# Mutating a minibinder against LolB

The target is the outer-membrane lipoprotein LolB from Verrucomicrobiota, possibly a single domain of it.

Target sequence: MNRTISCSSSSSSSCSSSFPPGFDRGRRTRRRIALFVSLTLFSLTSCQTLRHKFASPEPDWQSKIGQLQYRGPKTSLIGEVLVRYSKQGDFELTFSKGPGVVLLTIRQDEKFVRVSGPLARGSWSGPPNETPARLRGWVSLRELILRSKDQPLIHQTLGPDRFTFAF

Starting minibinder: GLVEKFMRMLRSAIDQFRRFRRLVRRERGGDDDDEDEREELREYLRSDLEFFMELYYGELSEEDVREAIFRFLEFLAHL

Co-folded model of the target and the binder:
């Protein structure tokens, strides 16, 4: 029961048009006579990635509140940071300057990242290995914080960004 | 409005700056590394003003900008 017919084919298939050259023209094309088509499989559960679902927070997540000094290429800020994470590696970070001024929020797990807020210059989401250069320091914080859980002071330079957490 | 949001940010910034310095000093175990705390605080607050103006520049009217700068200077004078 494959109701996924839906979206999968749309854009991805277009990328396949990619290979005019040569071709094999000769060939293949299409034989697949058997299979069906690309259609396959699909892996077509692929639409799932466009709507990645993060785990819902649970009471056993850990929370840490502290201060963060951020020094980027043109900006130097100190603000409050709230970090929450689970044993399974779910991760959330909120950086703010006082009540009501949220500068950046990260939600992340092993497979997916969502970053938003003015410091991110818009929203971005996707797999961690596709992180734009401007966000790589921010996205690297999950691994840094998860491996430094017991440290009250964490310093790290990550590319052009420098972070100092004081929990 | 936006100017009032800025003033809330400024009032919080002093507390954030002082807490951060205390936490860093406690964890490093040293003596006070900052000799001119007041001037460093002024620089930090100026950086916050510049950041706020960049962050909201498309939403701040000219009148808002002038009011924010005026209130900022007044705020610094009473530090």
């Amino acid at each position: 029961m494959n109701r996924t017919i839906s979206c999968s084919s749309s854009s991805s298939s277009s990328c396949s048009s990619s290979f005019p050259p040569g071709f094999d023209r000769g060939r293949r094309t299409r034989r697949r006579i058997a299979l069906f088509v690309s259609l396959t499989l699909f892996s077509l559960t692929s639409c799932q990635t466009l709507r990645h679902k993060f785990a819902s927070p649970e009471p056993d997540w850990q929370s840490k509140i502290g201060q963060l000094q951020y020094r980027g290429p043109k900006t130097s800020l100190i603000g409050e940071v709230l970090v929450r994470y689970s044993k399974q590696g779910d991760f959330e970070l909120t950086f703010s300057k006082g009540p009501g001024v949220v500068l950046l929020t990260i939600r992340q797990d092993e497979k997916f990242v969502r970053v938003s807020g003015p410091l991110a210059r818009g929203s971005w989401s996707g797999p961690p290995n596709e992180t734009p250069a401007r966000l790589r320091g921010w996205v690297s914080l999950r691994e840094l914080i998860l491996r430094s859980k017991d440290q009250p002071l964490i310093h790290q330079t990550l590319g052009p960004d420098r972070f100092t957490f004081a929990f | 409005g936006l100017v009032e949001k800025f003033m809330r940010m400024l009032r919080s910034a002093i507390d954030q700056f002082r807490r951060f310095r205390r936490l860093v000093r406690r964890e490093r175990g040293g003596d006070d590394d900052d000799e001119d705390e007041r001037e460093e605080l002024r620089e930090y607050l100026r950086s916050d003003l510049e950041f706020f103006m960049e962050l909201y520049y498309g939403e701040l009217s000219e009148e808002d900008v002038r009011e924010a700068i005026f209130r900022f200077l007044e705020f610094l004078a009473h530090l």

All structures and outcomes here are computed predictions rather than measurements, and real binding may differ.

## Helix 1 and the target strands

Trial 1 is Gln16→Tyr/Arg19→Leu/Glu27→Leu. In the starting binder, Gln16 lies against target Gly79 and Glu80 and hydrogen-bonds to Lys97, Arg19 forms a salt bridge with target Glu80, and Glu27 rests on target Pro152 and Leu153. Predicted affinity decreases sharply. The variant cannot be placed reliably on LolB, so its contacts are unknown, and no single mutation can be blamed.

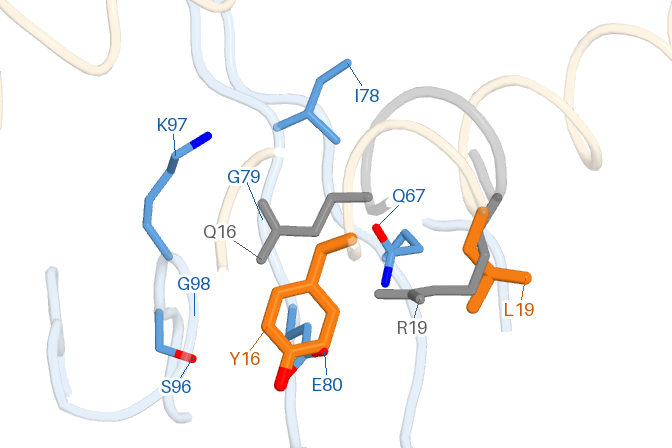
Gln16→Tyr and Arg19→Leu are laid onto the earlier pose near target Gln67, Glu80 and Lys97, with old side chains gray, new ones orange and target residues blue. Dashes in these pictures mark polar contacts in a single prediction; the text follows the consensus of the predictions, so the two can differ.

Trial 2 makes Glu27→Tyr alone, at the contact with target Pro152 and Leu153. This is a far poorer predicted binder, with no dependable bound arrangement. A bulky, rigid ring may fit badly where this target loop meets a strand.

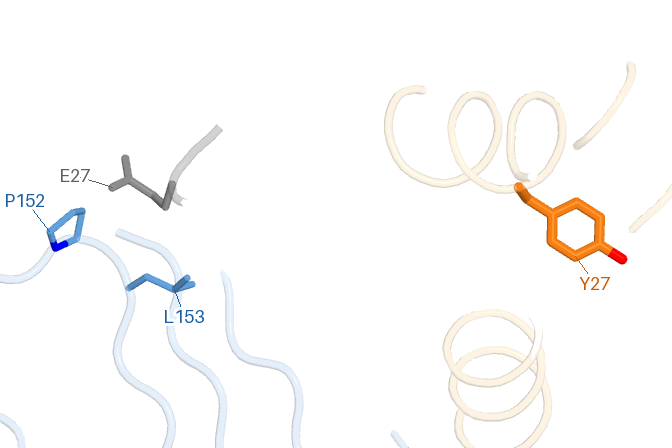
Glu27→Tyr is overlaid on the earlier pose beside target Pro152 and Leu153.

Trial 3, Arg19→Ala, removes the side chain that pairs with target Glu80. Computed binding goes up, and this becomes the working design. Ala19 only grazes target Gln67, but binder Gln16 moves its hydrogen bond from target Lys97 to Gln67, Ser12 bonds to the backbone of target Gly98, and Phe20 reaches target Leu153. A shorter side chain may let the helix settle in a way that outweighs the salt bridge.

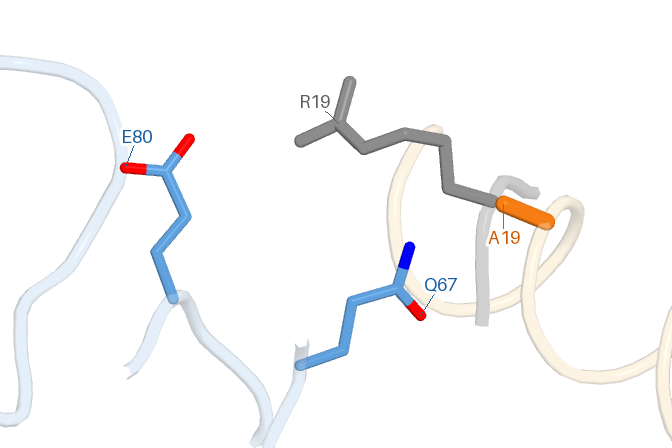
Arg19→Ala is shown with target Gln67 and Glu80.

## Helix 2 and its neighbors on helix 1

Trial 4 is Met53→Leu, at a helix 2 position with no lasting target contact. Predicted affinity is about the same, and Met53 stays. Leucine also makes no steady contact, which probably explains the indifference, although the contacts gained in trial 3 drop out.

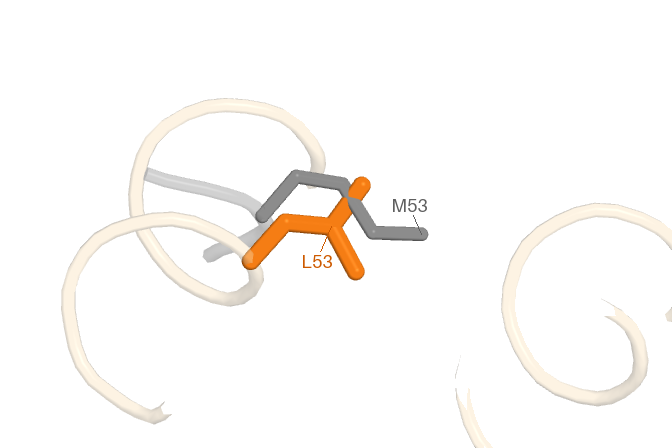
Met53→Leu is shown with no target residue near enough to draw.

Trial 5 combines Lys5→Gly/Phe17→Gly/Glu43→Asp. Lys5 leans on target Val101, Phe17 brushes target Gln69 and Ile78, and Glu43 just reaches target Arg71. The modelled interaction gets weaker. Neither glycine holds a contact, while Asp43 still skims target Arg71. Lost packing and glycine's tendency to loosen helices are plausible causes, but the mutations are not tested separately.

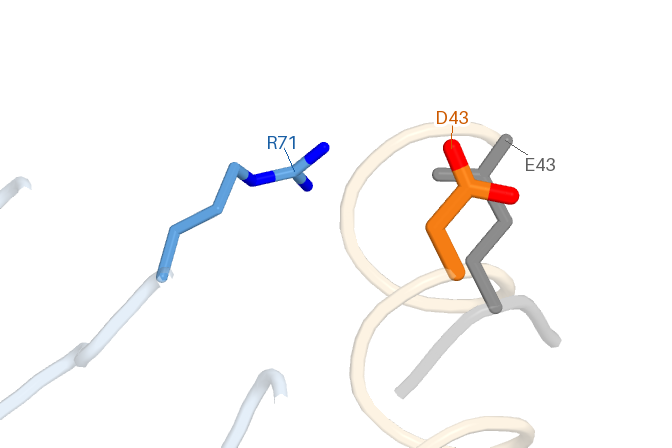
Glu43→Asp appears next to target Arg71.

Trial 6 is Glu27→Tyr/Ser47→Ala/Asp48→Met. Glu27 touches target Leu153, Ser47 hydrogen-bonds to the backbone of target Ser76, and Asp48 forms a salt bridge with target Lys97. Computed binding goes down steeply, leaving no trustworthy placement. Alanine and methionine cannot make those polar links, but Tyr27 was already damaging alone, so the cost of the helix 2 changes is unknown.

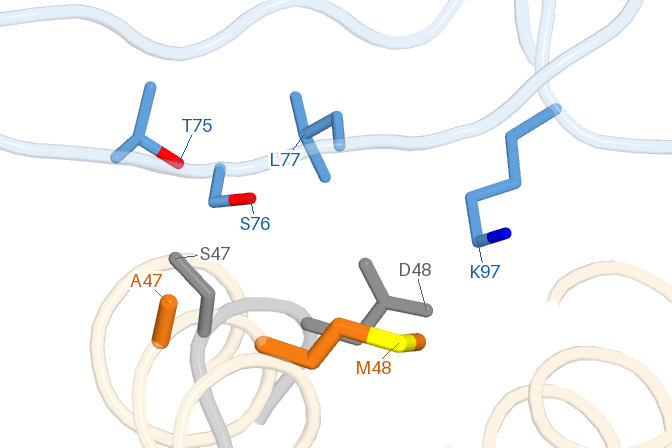
Ser47→Ala and Asp48→Met are shown with target Thr75, Ser76, Leu77 and Lys97.

## Facing target Gly98, Ile78 and Leu153

Trial 7 makes Ser12→Leu/Ala13→Gln/Leu23→Met. Ser12 bonds to the target's Gly98 backbone, Ala13 lightly touches target Ile78 and Lys97, and Leu23 sits on target Leu153 and Ala166. The set is predicted to impair binding greatly. Leu12 meets target Lys97 and Gln13 hydrogen-bonds to it, but Met23 keeps only target Ala166, and binder Gln16 loses target Gln67. The larger side chains near target Lys97 may disturb the seating of helix 1.

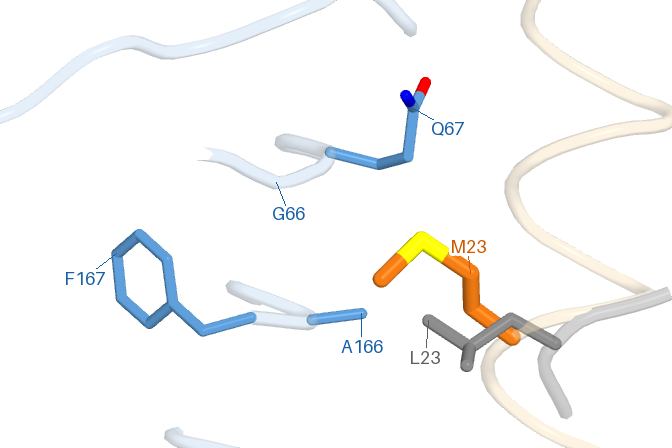
Leu23→Met is shown near target Gln67, Ala166 and Phe167, with the old binder laid onto the new pose.

Trial 8 makes Ser12→Phe/Arg28→Glu/Tyr44→Phe. Ser12 bonds to target Gly98, and Arg28 has no stable partner. Tyr44 hydrogen-bonds to target Gln69 and Arg71 and lies across Ser76, Leu77 and Ile78. Predicted affinity increases, and all three mutations join Ala19 in the working design.

Phe12 covers target Gly79, Glu80, Lys97 and Gly98. Phe44 stays on the tyrosine's patch without the hydrogen bonds, and binder Glu28 and Val24 both meet target Leu153. Glycines leave backbone exposed, which may suit the flat ring of Phe12, though the gain belongs to the set as a whole.

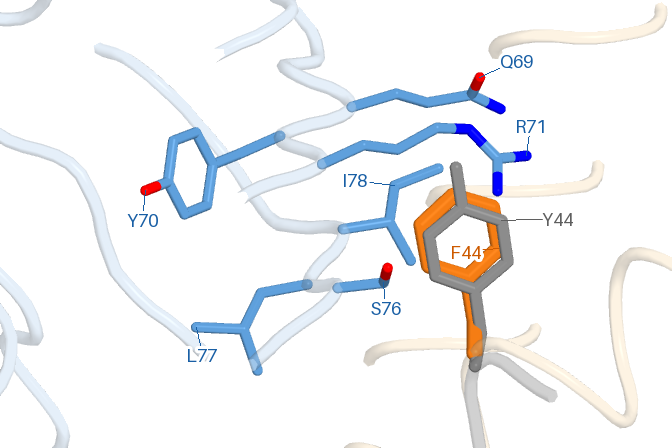
Tyr44→Phe is shown among target Gln69, Arg71, Ser76, Leu77 and Ile78.

Trial 9, Phe12→Tyr, adds a hydroxyl to the ring spanning target Gly79, Glu80, Lys97 and Gly98. The result is a poorer predicted binder. Tyr12 retains target Lys97 and Gly98 but leaves Gly79 and Glu80. The hydroxyl needs room and a polar partner or water, and may therefore pull the ring aside.

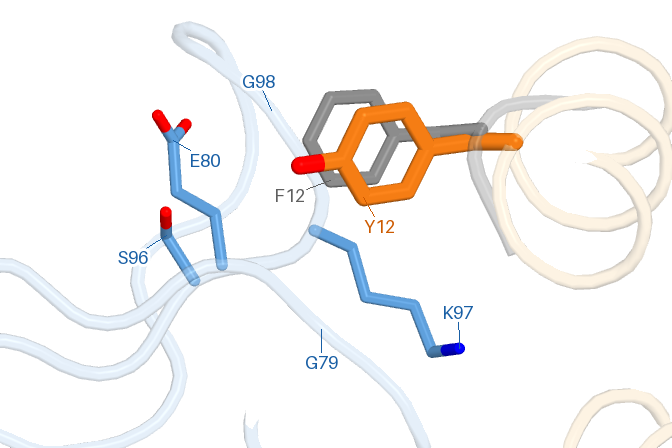
Phe12→Tyr appears with target Gly79, Glu80, Lys97 and Gly98.

Trial 10 is Leu23→Phe/Glu27→Arg/Met53→Leu. Leu23 contacts target Leu153 and Ala166, Glu27 contacts target Pro152 and Leu153, and Met53 has no regular partner. Computed binding holds roughly level, so the working design is unchanged. Phe23 extends to target Pro152, which Arg27 hardly reaches, while binder Val24 and Glu28 lose target Leu153. Gains and losses may cancel. Evidently an acid at position 27 is not essential in this combination.

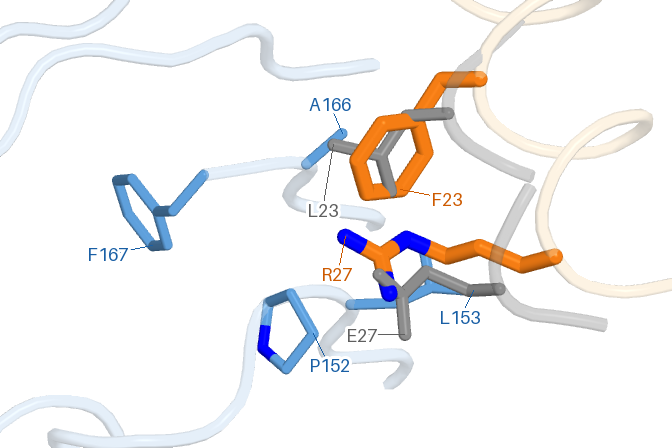
Leu23→Phe and Glu27→Arg are shown beside target Pro152, Leu153, Ala166 and Phe167.

## Across the face of both helices

Trial 11 combines Phe12→Met/Glu27→Asp/Phe51→Ile. Phe12 covers the patch around target Gly79 and Gly98, Glu27 meets target Pro152 and Leu153, and Phe51 lies against target Leu77 and Leu103. The modelled interaction gets much weaker. Met12 keeps only target Gly98, Asp27 loses steady contact, and Ile51 keeps only target Leu77. Each replacement covers less surface, so the losses probably add up.

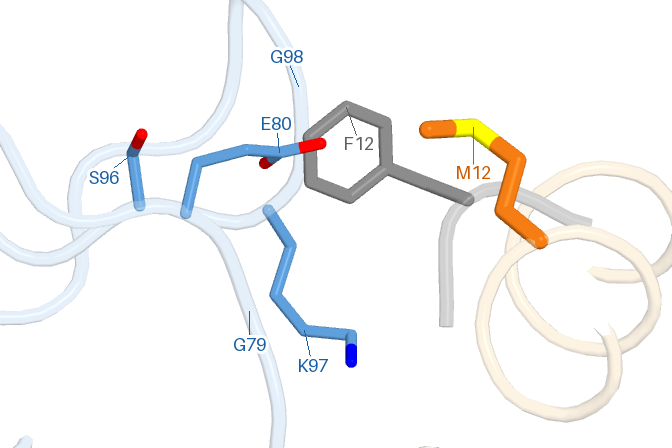
Phe12→Met is shown with target Gly79, Glu80, Lys97 and Gly98.

Trial 12 is Phe12→Arg/Leu23→Lys/Phe44→Tyr. Phe12 occupies the target's glycine patch, Leu23 touches target Leu153 and Ala166, and Phe44 spans target Gln69, Arg71 and Ser76 through Ile78. Predicted affinity decreases. Arg12 gains a salt bridge with target Glu80, and Lys23 hydrogen-bonds to target Gln67 and the Ala166 backbone, but Tyr44 holds only target Leu77 and Ile78. The new polar links may not repay the lost packing and the cost of taking charged groups out of water.

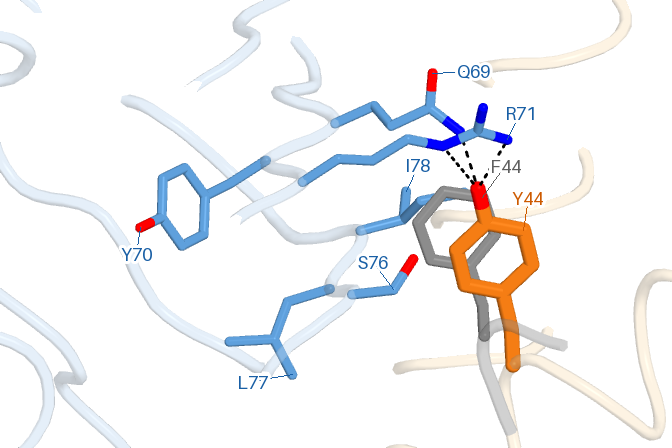
Phe44→Tyr appears among target Gln69, Arg71, Ser76, Leu77 and Ile78.

Trial 13 introduces Ala13→Tyr/Glu43→Tyr/Glu54→Tyr. Ala13 grazes target Ile78 and Lys97, Glu43 has no persistent contact, and Glu54 forms a salt bridge with target Arg121. Computed binding goes down by a wide margin. Tyr13 meets target Lys97, Tyr43 bonds to target Ser76, and Tyr54 rests on target Arg121 without the charge pairing. Binder Phe12 loses target Glu80 and Lys97, suggesting that Tyr13 crowds its neighbor, though the missing salt bridge could also matter.

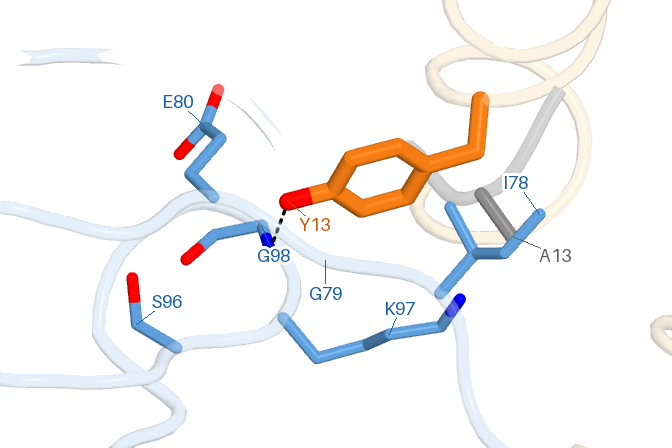
Ala13→Tyr is shown near target Ile78, Gly79, Glu80 and Lys97.

Trial 14 is Phe12→Asn/Val24→Leu/Glu27→Phe. Phe12 lies over the target's glycine patch, Val24 touches target Leu153, and Glu27 touches target Pro152 and Leu153. Together they are predicted to impair binding severely. Asn12 only skims target Glu80 and Gly98, Leu24 keeps target Leu153, and Phe27 keeps only target Pro152. Either losing the ring at 12 or adding one at 27 could be responsible, in line with trials 11 and 2.

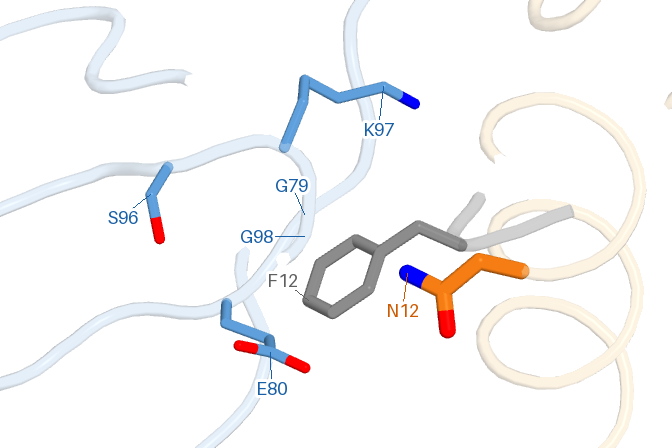
Phe12→Asn appears beside target Gly79, Glu80, Lys97 and Gly98.

Trial 15, Phe44→Ser, changes only the residue lying across target Gln69, Arg71, Ser76, Leu77 and Ile78. The variant is a much poorer predicted binder. Ser44 makes no lasting contact and the binder shifts, with Met9 losing target Val101 and Phe12 losing target Glu80 and Lys97. A large ring here appears to help position both helices.

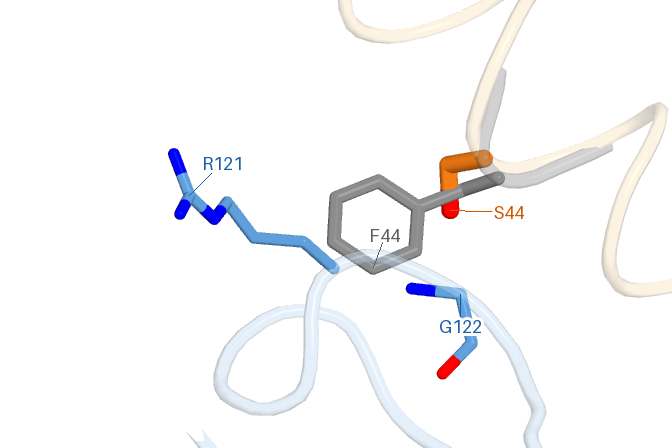
Phe44→Ser is shown with target Arg121 and Gly122, with the old binder laid onto the new pose.

## Helix 1 around target Gln67

Trial 16 is Ala19→Thr, where alanine now rests against target Gln67. The modelled interaction is essentially unchanged, and Ala19 stays. Threonine makes the same contact and alters no others, suggesting room for a slightly larger residue.

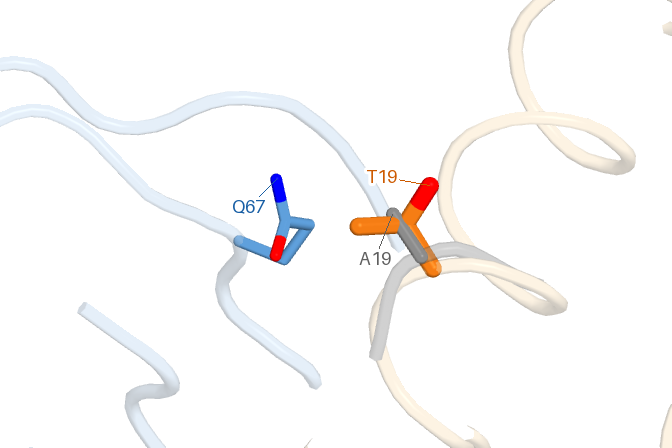
Ala19→Thr is shown next to target Gln67.

Trial 17 combines Gln16→His/Val24→Met/Glu27→Arg. Gln16 hydrogen-bonds to target Gln67 and lies along Gly79 and Glu80, Val24 touches target Leu153, and Glu27 touches target Pro152 and Leu153. Predicted affinity decreases greatly, and no reliable complex emerges whose contacts could explain why. Arg27 was tolerated in trial 10, so suspicion falls on His16 or Met24, although neither is isolated.

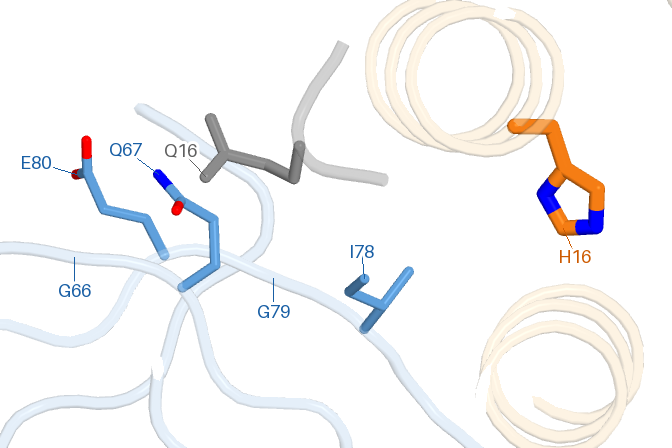
Gln16→His is overlaid on the earlier pose near target Gln67, Ile78, Gly79 and Glu80.

## The whole interface

The best design is the one from trial 8, carrying Ser12→Phe/Arg19→Ala/Arg28→Glu/Tyr44→Phe. It is a far better predicted binder than the start, and its interface is modelled with confidence.

Final sequence: GLVEKFMRMLRFAIDQFRAFRRLVRREEGGDDDDEDEREELREFLRSDLEFFMELYYGELSEEDVREAIFRFLEFLAHL

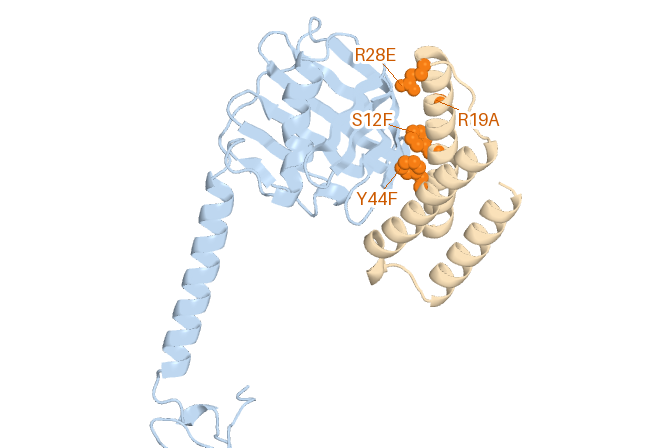
The final complex shows LolB in pale blue and the binder in pale orange, with side chains that differ from the start as orange spheres.

The predictions favor a binder that lays aromatic rings across LolB's strands. Phenylalanine is the preferred residue among those tried at position 12, over target Gly79 and Gly98, where even tyrosine lowers computed binding. Position 44 appears to need a large ring over target Gln69 and Ser76 through Ile78, with phenylalanine in the best design. Further hydrophobic packing comes from Met9 on target Val101, Phe20 and Leu23 around target Ala166, Val24 on target Leu153, Phe51 on target Leu77 and Leu103, and Leu55 on target Pro118.

The favored design also keeps polar links from Gln16 to target Gln67, Ser47 to target Ser76, and the acidic Glu40, Asp48 and Glu54 to target Arg71, Lys97 and Arg121, respectively. None of these is tested alone. At position 19, the predictions prefer a small residue, alanine or threonine, to the salt-bridging arginine.

The clearest things to avoid are tyrosine at 27, serine at 44 and tyrosine at 12. Combined mutations also argue, less certainly, against bulky residues at 13, glycines in helix 1, and trading broad packing for new charged contacts.